# Fitting a minibinder to the strands and loops of a DUF5348 protein

A methionine lies midway along a β-strand of the target, a DUF5348 domain-containing protein from Myxococcota. Its flexible, sulfur-bearing side chain belongs to a largely hydrophobic surface, bordered by a short loop of cysteine, serine and glycines.

Target sequence: MKNETGSLRRGIARGGEAWFLNDRSLHGGDIVELCCSGGWITGRFEHDVGTGGAPTFFFSIELGEGRVAQMSISLPEGALMRLA

The starting design is a 70-residue minibinder with four helices and one strand, which pairs with the target strand carrying that methionine.

Starting sequence: SSEEEFEAIRPFSVFKVREVTLEEAKRERRGRISRNPKTVIRFLEDIAEVEPQFEEQARKAAKELRERLQ

Modelled complex:
Amino acid sequence: MKNETGSLRRGIARGGEAWFLNDRSLHGGDIVELCCSGGWITGRFEHDVGTGGAPTFFFSIELGEGRVAQMSISLPEGALMRLA
Amino acid sequence: SSEEEFEAIRPFSVFKVREVTLEEAKRERRGRISRNPKTVIRFLEDIAEVEPQFEEQARKAAKELRERLQ
């Protein structure tokens, strides 16, 4: 599987508004990696089901002893990402 | 130049952190659970550097994660 890096951008696909990574539309539930200065963070892409809001990236880190920190962020257009 | 890659990563309008149990996290299927906290901590510190509106929240979250992982 190719992990081609791309820049997140808004567009129109069959069925309405969609977010794209290179030539591919992203779907809710897709596992993606977000580029940051410390490397790549793996998480889950979700399209806002509302009226065109920014997509959300969900990611988690295990804290030990059966505990997890869950984080969510809105993704800006232009974010560097790749499919996992 | 090497800095071009980092200039394309831009800040966020929403940022949330919450703690759950491992079982809840797996049940919710909210993506991959990482066992390497240093990358996440570094990311939070990066947010604090580039997003004034989230600086306090991001630094607090990073500090809490570091303390829990000692």
């Amino acid at each position: 599987m190719k992990n081609e890096t791309g820049s997140l951008r808004r567009g129109i696909a069959r069925g309405g508004e969609a977010w794209f990574l290179n030539d591919r539309s992203l779907h809710g539930g897709d596992i993606v990696e977000l580029c940051c200065s410390g490397g790549w963070i793996t998480g889950r892409f979700e399209h806002d089901v509302g009226t065109g809001g920014a997509p959300t990236f969900f990611f988690s880190i295990e804290l030990g002893e059966g505990r997890v920190a869950q984080m969510s962020i809105s993704l800006p257009e232009g974010a560097l990402m790749r499919l996992a | 130049s090497s800095e071009e890659e980092f200039e394309a990563i831009r800040p966020f309008s929403v940022f949330k952190v919450r703690e759950v149990t491992l079982e809840e996290a797996k049940r919710e299927r909210r993506g991959r659970i990482s066992r390497n906290p240093k990358t996440v901590i570094r990311f939070l510190e990066d947010i604090a550097e580039v997003e004034p509106q989230f600086e306090e929240q991001a630094r607090k979250a990073a500090k809490e994660l570091r303390e829990r992982l000692q």

Every structure and every effect on binding described here comes from computation rather than experiment. Each design mutates the running best, and its mutations carry forward only if predicted binding improves.

## The strand and the central loop

Due to glutamate in place of Val14 and asparagine in place of Ser34 in the binder, the predicted interaction is reinforced. In the central loop, Asn34 keeps the backbone hydrogen bonds that serine makes with target Ser60 and Glu62, and its longer amide side chain also bonds to the backbone of target Thr42 and Ser60. On the strand, Glu14 loses valine's backbone pairing with target Ser74. The asparagine looks like the useful change, but the two are not tested apart. Both enter the running best.

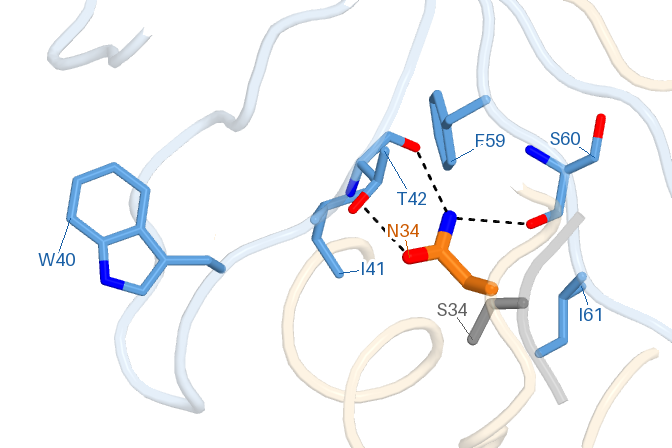
Asparagine in place of Ser34 near target Thr42, Ser60 and Ile61, with the old side chain gray, the new one orange and target residues blue. Only one of the repeated predictions is pictured each time, with dashes for its possible hydrogen bonds; some don't hold up in repeat predictions, and the text doesn't count them.

## Helices 1 and 3

On this prediction, lysine in place of Ala8 would make binding no different. Neither residue holds a steady contact with the target from this spot in the binder's helix 1, so the added charge probably has little to act on. Alanine stays.

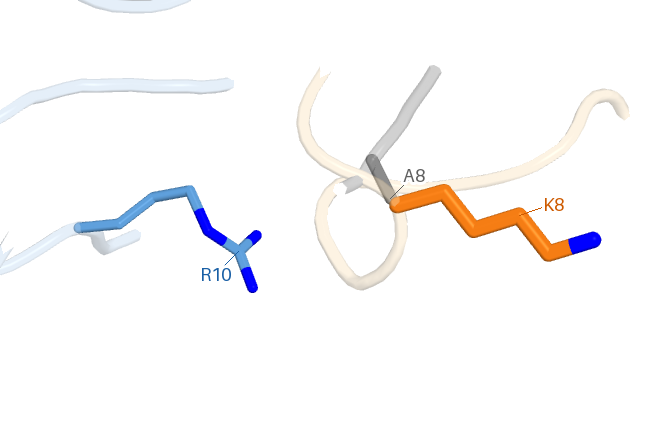
Lysine in place of Ala8, shown with target Arg10.

What is modeled next is lysine in place of Pro37, and it appears to leave binding unaffected. Both residues rest against target Ile61 from the binder's helix 3, suggesting that lysine's hydrocarbon stem can stand in for the proline ring. Binder Val40 and Leu69 lose touch with target Phe59 and Leu63, respectively, at no evident cost. Proline is retained.

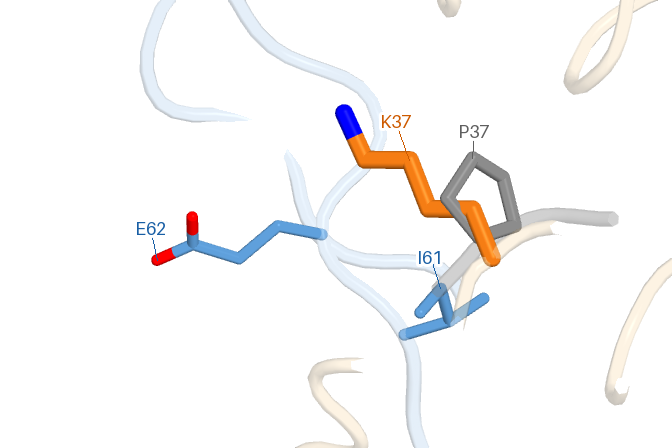
Lysine in place of Pro37 beside target Ile61 and Glu62.

## Around target Ile73

The variant with tyrosine in place of Phe15, set against the running best, is predicted to be a far weaker binder. Phe15, on the binder's strand, lies against target Ile73, whereas the tyrosine design cannot be placed reliably on the target. Burying a hydroxyl group in a greasy space could be the problem, though there are no dependable new contacts to confirm it. Phenylalanine stays.

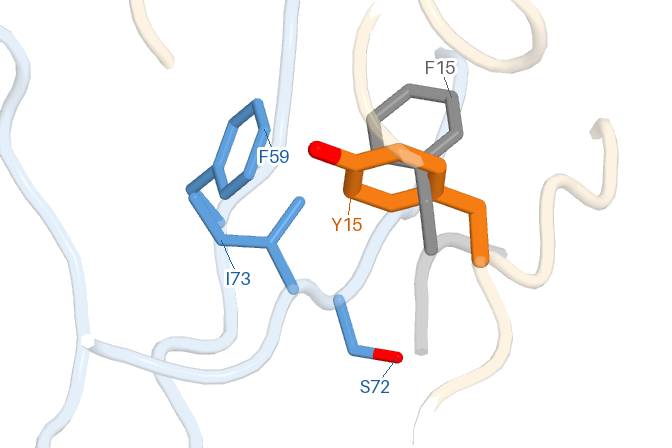
Tyrosine in place of Phe15, with target Phe59, Ser72 and Ile73.

Due to isoleucine in place of Phe12, the modeled interaction is reinforced. In the running best, this residue in the loop before the binder's strand only grazes target Ser74. Isoleucine settles against target Ile73, perhaps because branching close to the backbone puts its bulk where it fits. Nearby, binder Glu14 gains a backbone hydrogen bond to target Ser74, and binder Phe43 regains contact with target Ile73. Ile12 is carried forward.

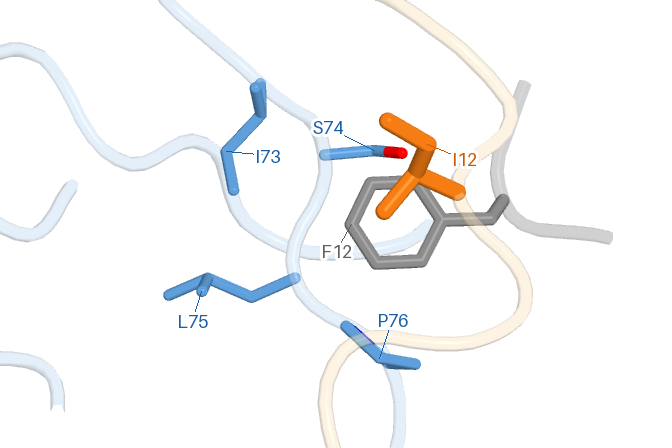
Isoleucine in place of Phe12 alongside target Ile73, Ser74 and Pro76.

On this prediction, leucine in place of Phe43 would make binding stronger. From helix 3, phenylalanine touches target Leu34, Cys36, Ile41, Phe59 and Ile73, and leucine keeps only Cys36, Ile41 and Phe59. Meanwhile, binder Phe6 reaches target Gly39 and Trp40, and binder Glu7 pairs with the backbone of target Ser37. The smaller side chain may let neighboring parts of the binder seat more comfortably. Leu43 joins the running best.

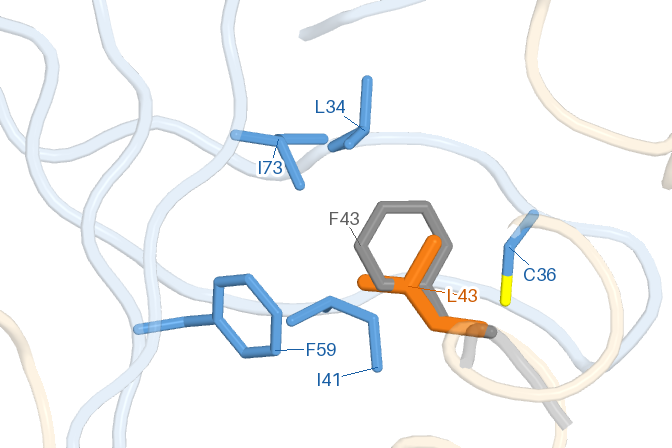
Leucine in place of Phe43 among target Leu34, Cys36, Ile41, Phe59 and Ile73.

## The flanks of the interface

What is modeled here is leucine in place of Arg68, in the binder's helix 4, and it appears to impair binding. Leucine preserves the contact with target Leu63 and adds a backbone hydrogen bond to target Arg67. However, the binder shifts, and its Phe6 leaves target Ser37, Gly39 and Trp40. The local contacts do not explain the decline, which may lie in that wider movement. Arginine stays.

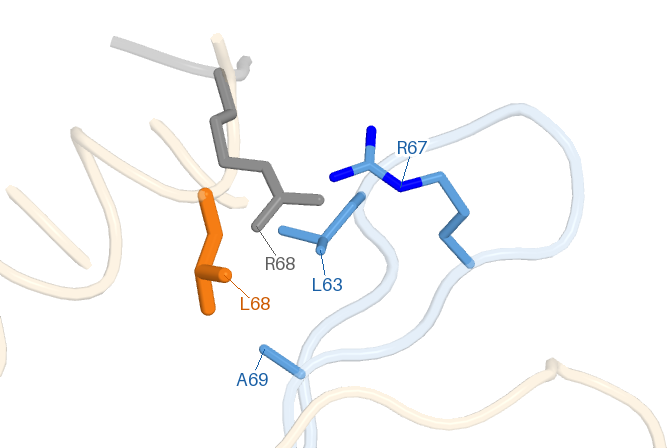
Leucine in place of Arg68 near target Leu63, Arg67 and Ala69, with the old binder laid onto the new pose.

The variant with tryptophan in place of Glu7 and valine in place of Glu14 is computed to be a far weaker binder than the running best. In helix 1, Glu7 pairs with the backbone of target Ser37 and touches target Leu80, while tryptophan finds no lasting partner. On the strand, valine loses the backbone bonds that Glu14 now makes with target Ser74 and merely brushes target Ser72. Either loss could matter, and both mutations are dropped.

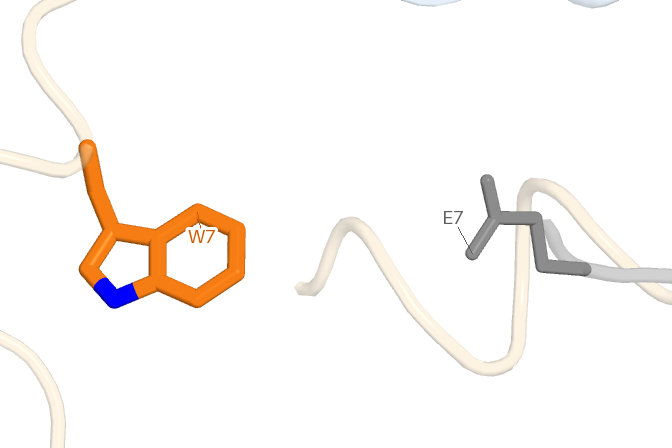
Tryptophan in place of Glu7, with the old binder laid onto the new pose and no target residue close enough to draw.

Due to leucine in place of Ile12, the predicted interaction is undermined. Isoleucine sits against target Ile73, but leucine only skims that residue and Ser74. Binder Phe6 again loses contacts around target Ser37. Since the two side chains are isomers, and phenylalanine also does worse than isoleucine, shape seems to count for more here than hydrophobic bulk. Ile12 remains.

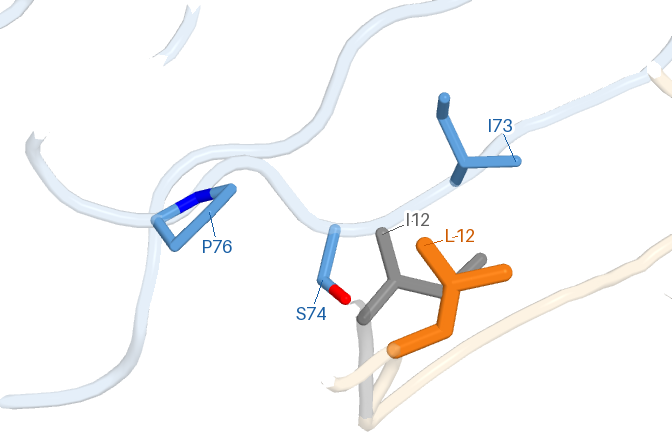
Leucine in place of Ile12 near target Ile73, Ser74 and Pro76.

On this prediction, glutamine in place of Leu69 would leave binding about the same. Leucine, at the end of the binder's helix 4, leans on target Ile61 and Leu63, whereas the polar glutamine hardly reaches target Glu62. That packing at the helix tip appears dispensable, but with nothing gained, leucine stays.

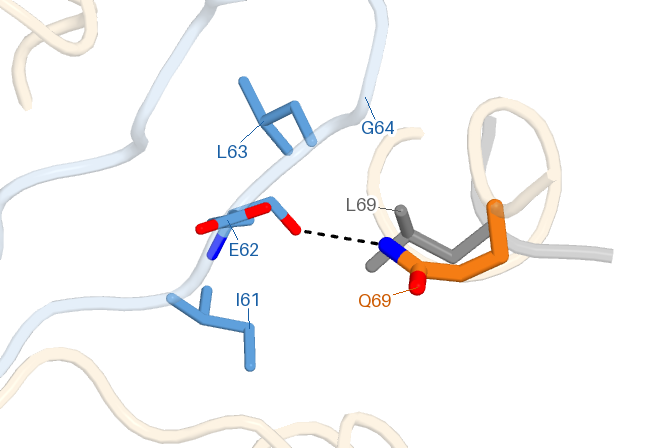
Glutamine in place of Leu69 beside target Ile61, Glu62 and Leu63.

What is modeled in this case is arginine in place of Phe6, and it appears to enhance binding. Phenylalanine lies across target Cys35, Ser37, Gly39 and Trp40, while arginine makes only glancing contact with Ser37. Other contacts rearrange: binder Glu5 meets target Cys35, binder Ala8 meets target Leu80 and binder Arg42 meets target Cys36, as binder Glu7 lets go.

Arginine's own contacts do not explain the gain, which may come from helix 1 resettling. The result also cautions against blaming earlier setbacks on lost Phe6 contacts alone. Arg6 is carried forward.

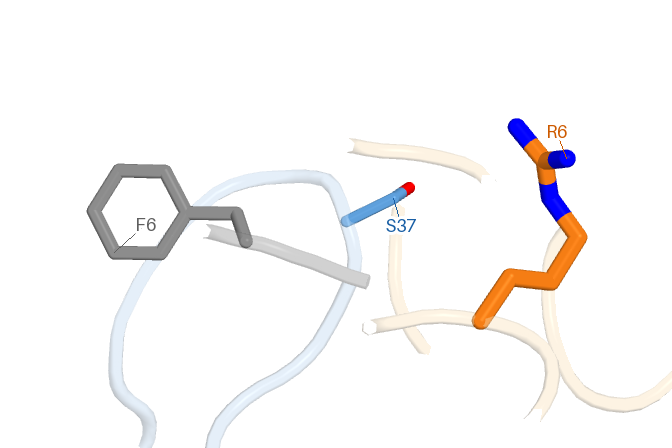
Arginine in place of Phe6 near target Ser37, with the old binder laid onto the new pose.

## Along the paired strands

The variant with arginine in place of Glu14 and glutamine in place of Lys16, set against the running best, is a weaker binder in the model. Both positions keep their backbone pairing, with target Ser74 and Ser72 respectively. Arg14 even adds hydrogen bonds to target Thr56 and the backbone of target Ala54 and Pro55. The contacts recently gained by binder Glu5, Ala8 and Arg42 disappear, however, which may outweigh those bonds. Neither mutation is kept.

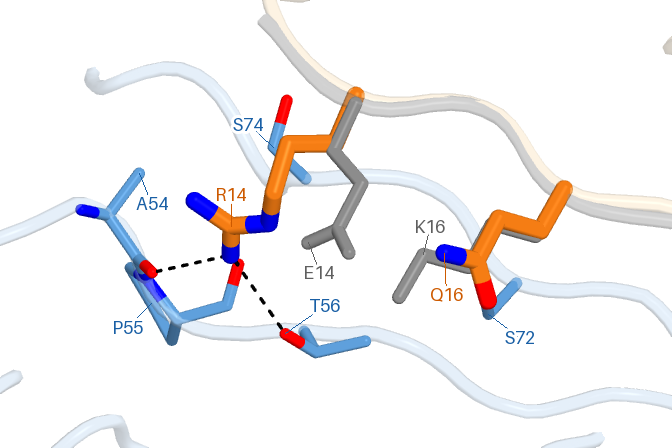
Arginine in place of Glu14 and glutamine in place of Lys16, with target Ala54, Pro55, Thr56, Ser72 and Ser74.

Due to proline in place of Lys16 and leucine in place of Asp46, the computed interaction is severely undermined. Proline has no backbone amide hydrogen to donate, and the pairing with target Ser72 vanishes. In helix 3, leucine cannot reproduce aspartate's hydrogen bonds to target Ser37 and scarcely meets it. The whole binder shifts. Each mutation offers a plausible cause, their shares cannot be separated, and both are discarded.

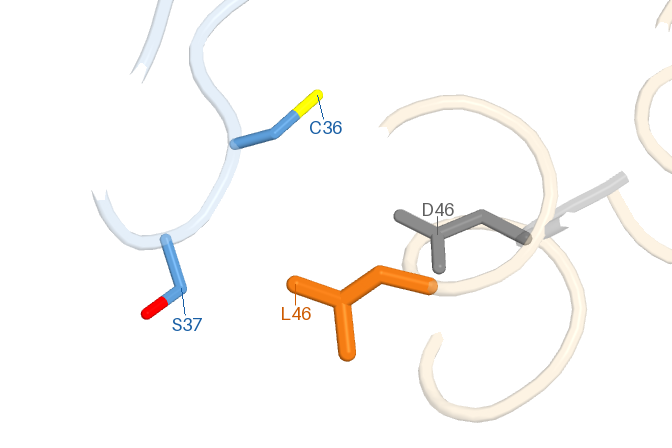
Leucine in place of Asp46 beside target Cys36 and Ser37.

On this prediction, glycine in place of Val17 would make binding far weaker. Valine rests on target Met71, the methionine in the middle of the paired strand. Glycine leaves only faint contact with target Gln70 and Met71, the binder moves, and its Ser13 loses a backbone hydrogen bond to target Ser74. Glycine probably both removes hydrophobic packing and loosens a strand that valine helps keep extended. Valine stays.

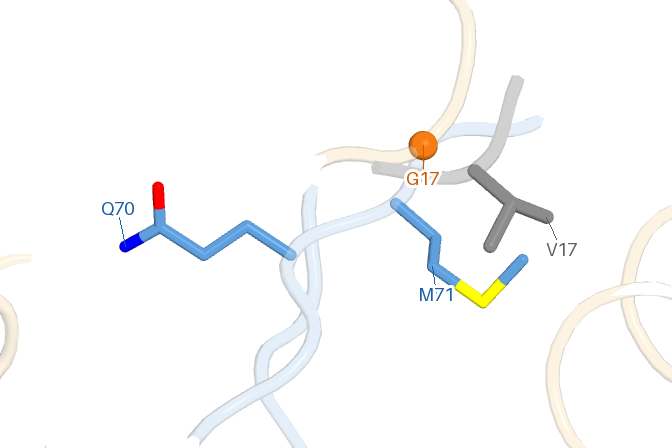
Glycine in place of Val17 opposite target Gln70 and Met71.

What is modeled next is glutamine in place of Lys16 together with proline in place of Arg32, and the pair appears to leave binding unaffected. Gln16 maintains the backbone pairing with target Ser72. In the central loop, Pro32 keeps arginine's contact with target Thr42 and adds target Ile31. Glutamine's apparent harmlessness here points toward Arg14 as the earlier liability, without proving it. The running best is unchanged.

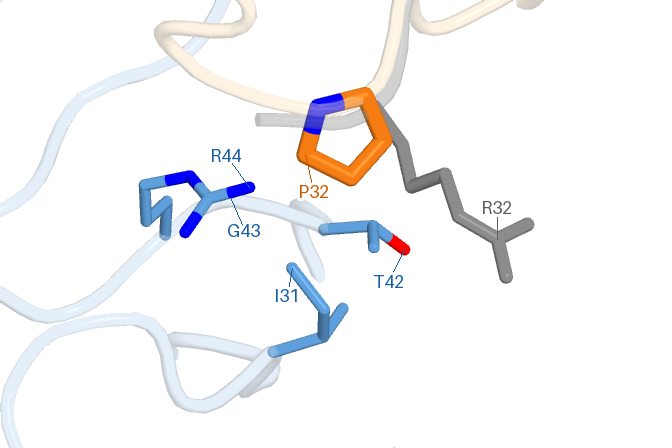
Proline in place of Arg32 near target Ile31, Thr42 and Arg44.

## The target's cysteine loop and nearby strands

The variant with alanine in place of Glu5 is predicted to bind about as well as the running best. Both residues touch target Cys35 from helix 1, and alanine also reaches target Cys36, which binder Arg42 gives up. Glutamate's charge and length seem unnecessary here, but alanine brings no advantage and is not adopted.

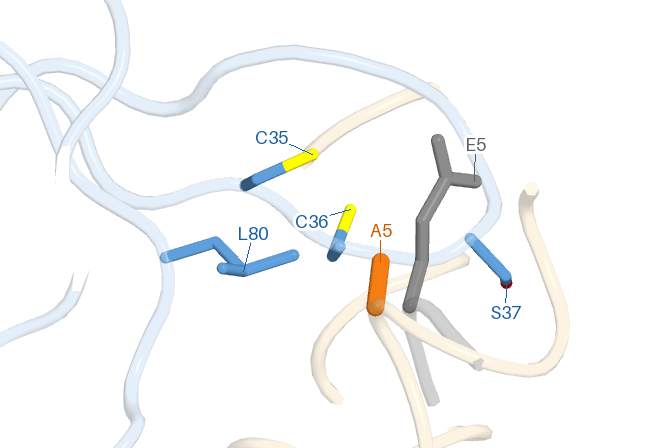
Alanine in place of Glu5, with target Cys35, Cys36, Ser37 and Leu80.

With glutamate in place of Arg30, the modeled interaction is undisturbed. This central loop position trades arginine's contact with target Phe58 for hydrogen bonds to target Ser60 and Gln70. The exchange may simply be even, since polar groups must give up water to bond with each other. Arginine remains.

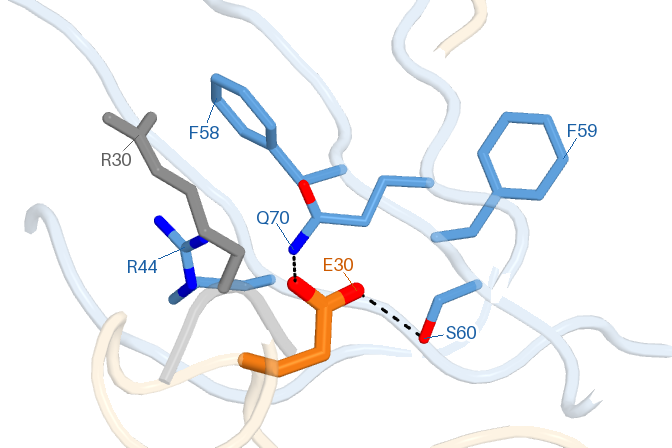
Glutamate in place of Arg30 among target Arg44, Phe58, Ser60 and Gln70.

On this prediction, valine in place of Thr39 would make binding no different. The similarly shaped side chains both sit against target Gly39 and Ile41 from helix 3, and valine also meets target Gly38. Threonine's hydroxyl appears neither to help nor to hinder, and the mutation is left behind.

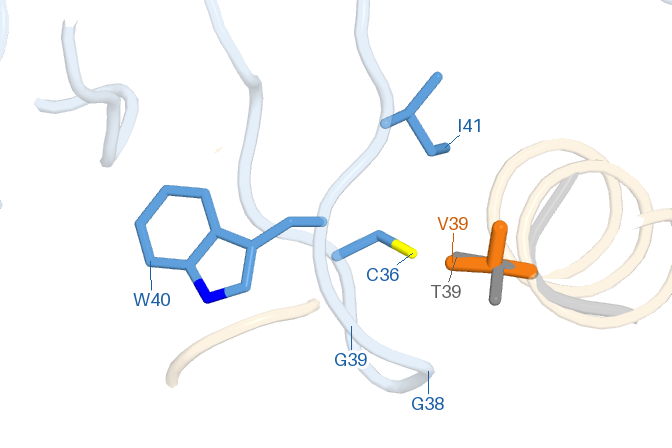
Valine in place of Thr39 beside target Gly38, Gly39 and Ile41.

## The whole interface

The best design overall carries arginine in place of Phe6, isoleucine in place of Phe12, glutamate in place of Val14, asparagine in place of Ser34 and leucine in place of Phe43. Its predicted binding is far better than that of the starting design, and its interface is modeled with confidence.

Final sequence: SSEEEREAIRPISEFKVREVTLEEAKRERRGRINRNPKTVIRLLEDIAEVEPQFEEQARKAAKELRERLQ

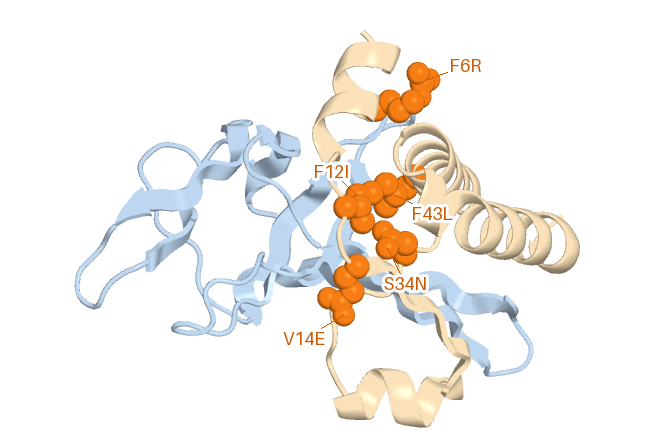
The whole final complex, with the target pale blue, the binder pale orange and side chains that differ from the start as orange spheres.

The predictions favor a binder strand whose backbone pairs with target Val68, Gln70, Ser72 and Ser74, backed by well-fitted hydrophobic side chains. Binder Val17 covers target Met71, while binder Phe15 and the β-branched Ile12 meet target Ile73. At binder position 43, leucine suits the patch around target Cys36, Ile41 and Phe59 better than phenylalanine does.

Around that core, the favored design is more polar. Arginine outperforms phenylalanine at binder position 6 despite little direct contact. Binder Asn34 bonds to the backbone of target Thr42 and Ser60, binder Asp46 bonds to target Ser37, and binder Glu14 sits opposite target Ser74, though the evidence for these three comes only from paired mutations. Binder positions 5, 8, 30, 32, 37, 39 and 69 tolerate the replacements tried.

The predictions argue against glycine at binder position 17, tyrosine at 15 and leucine at 12 or 68. They also disfavor the pairs Trp7 with Val14, Arg14 with Gln16, and Pro16 with Leu46. On this target, they reward an intact strand pairing and closely fitting side chains more consistently than extra bulk or extra hydrogen bonds.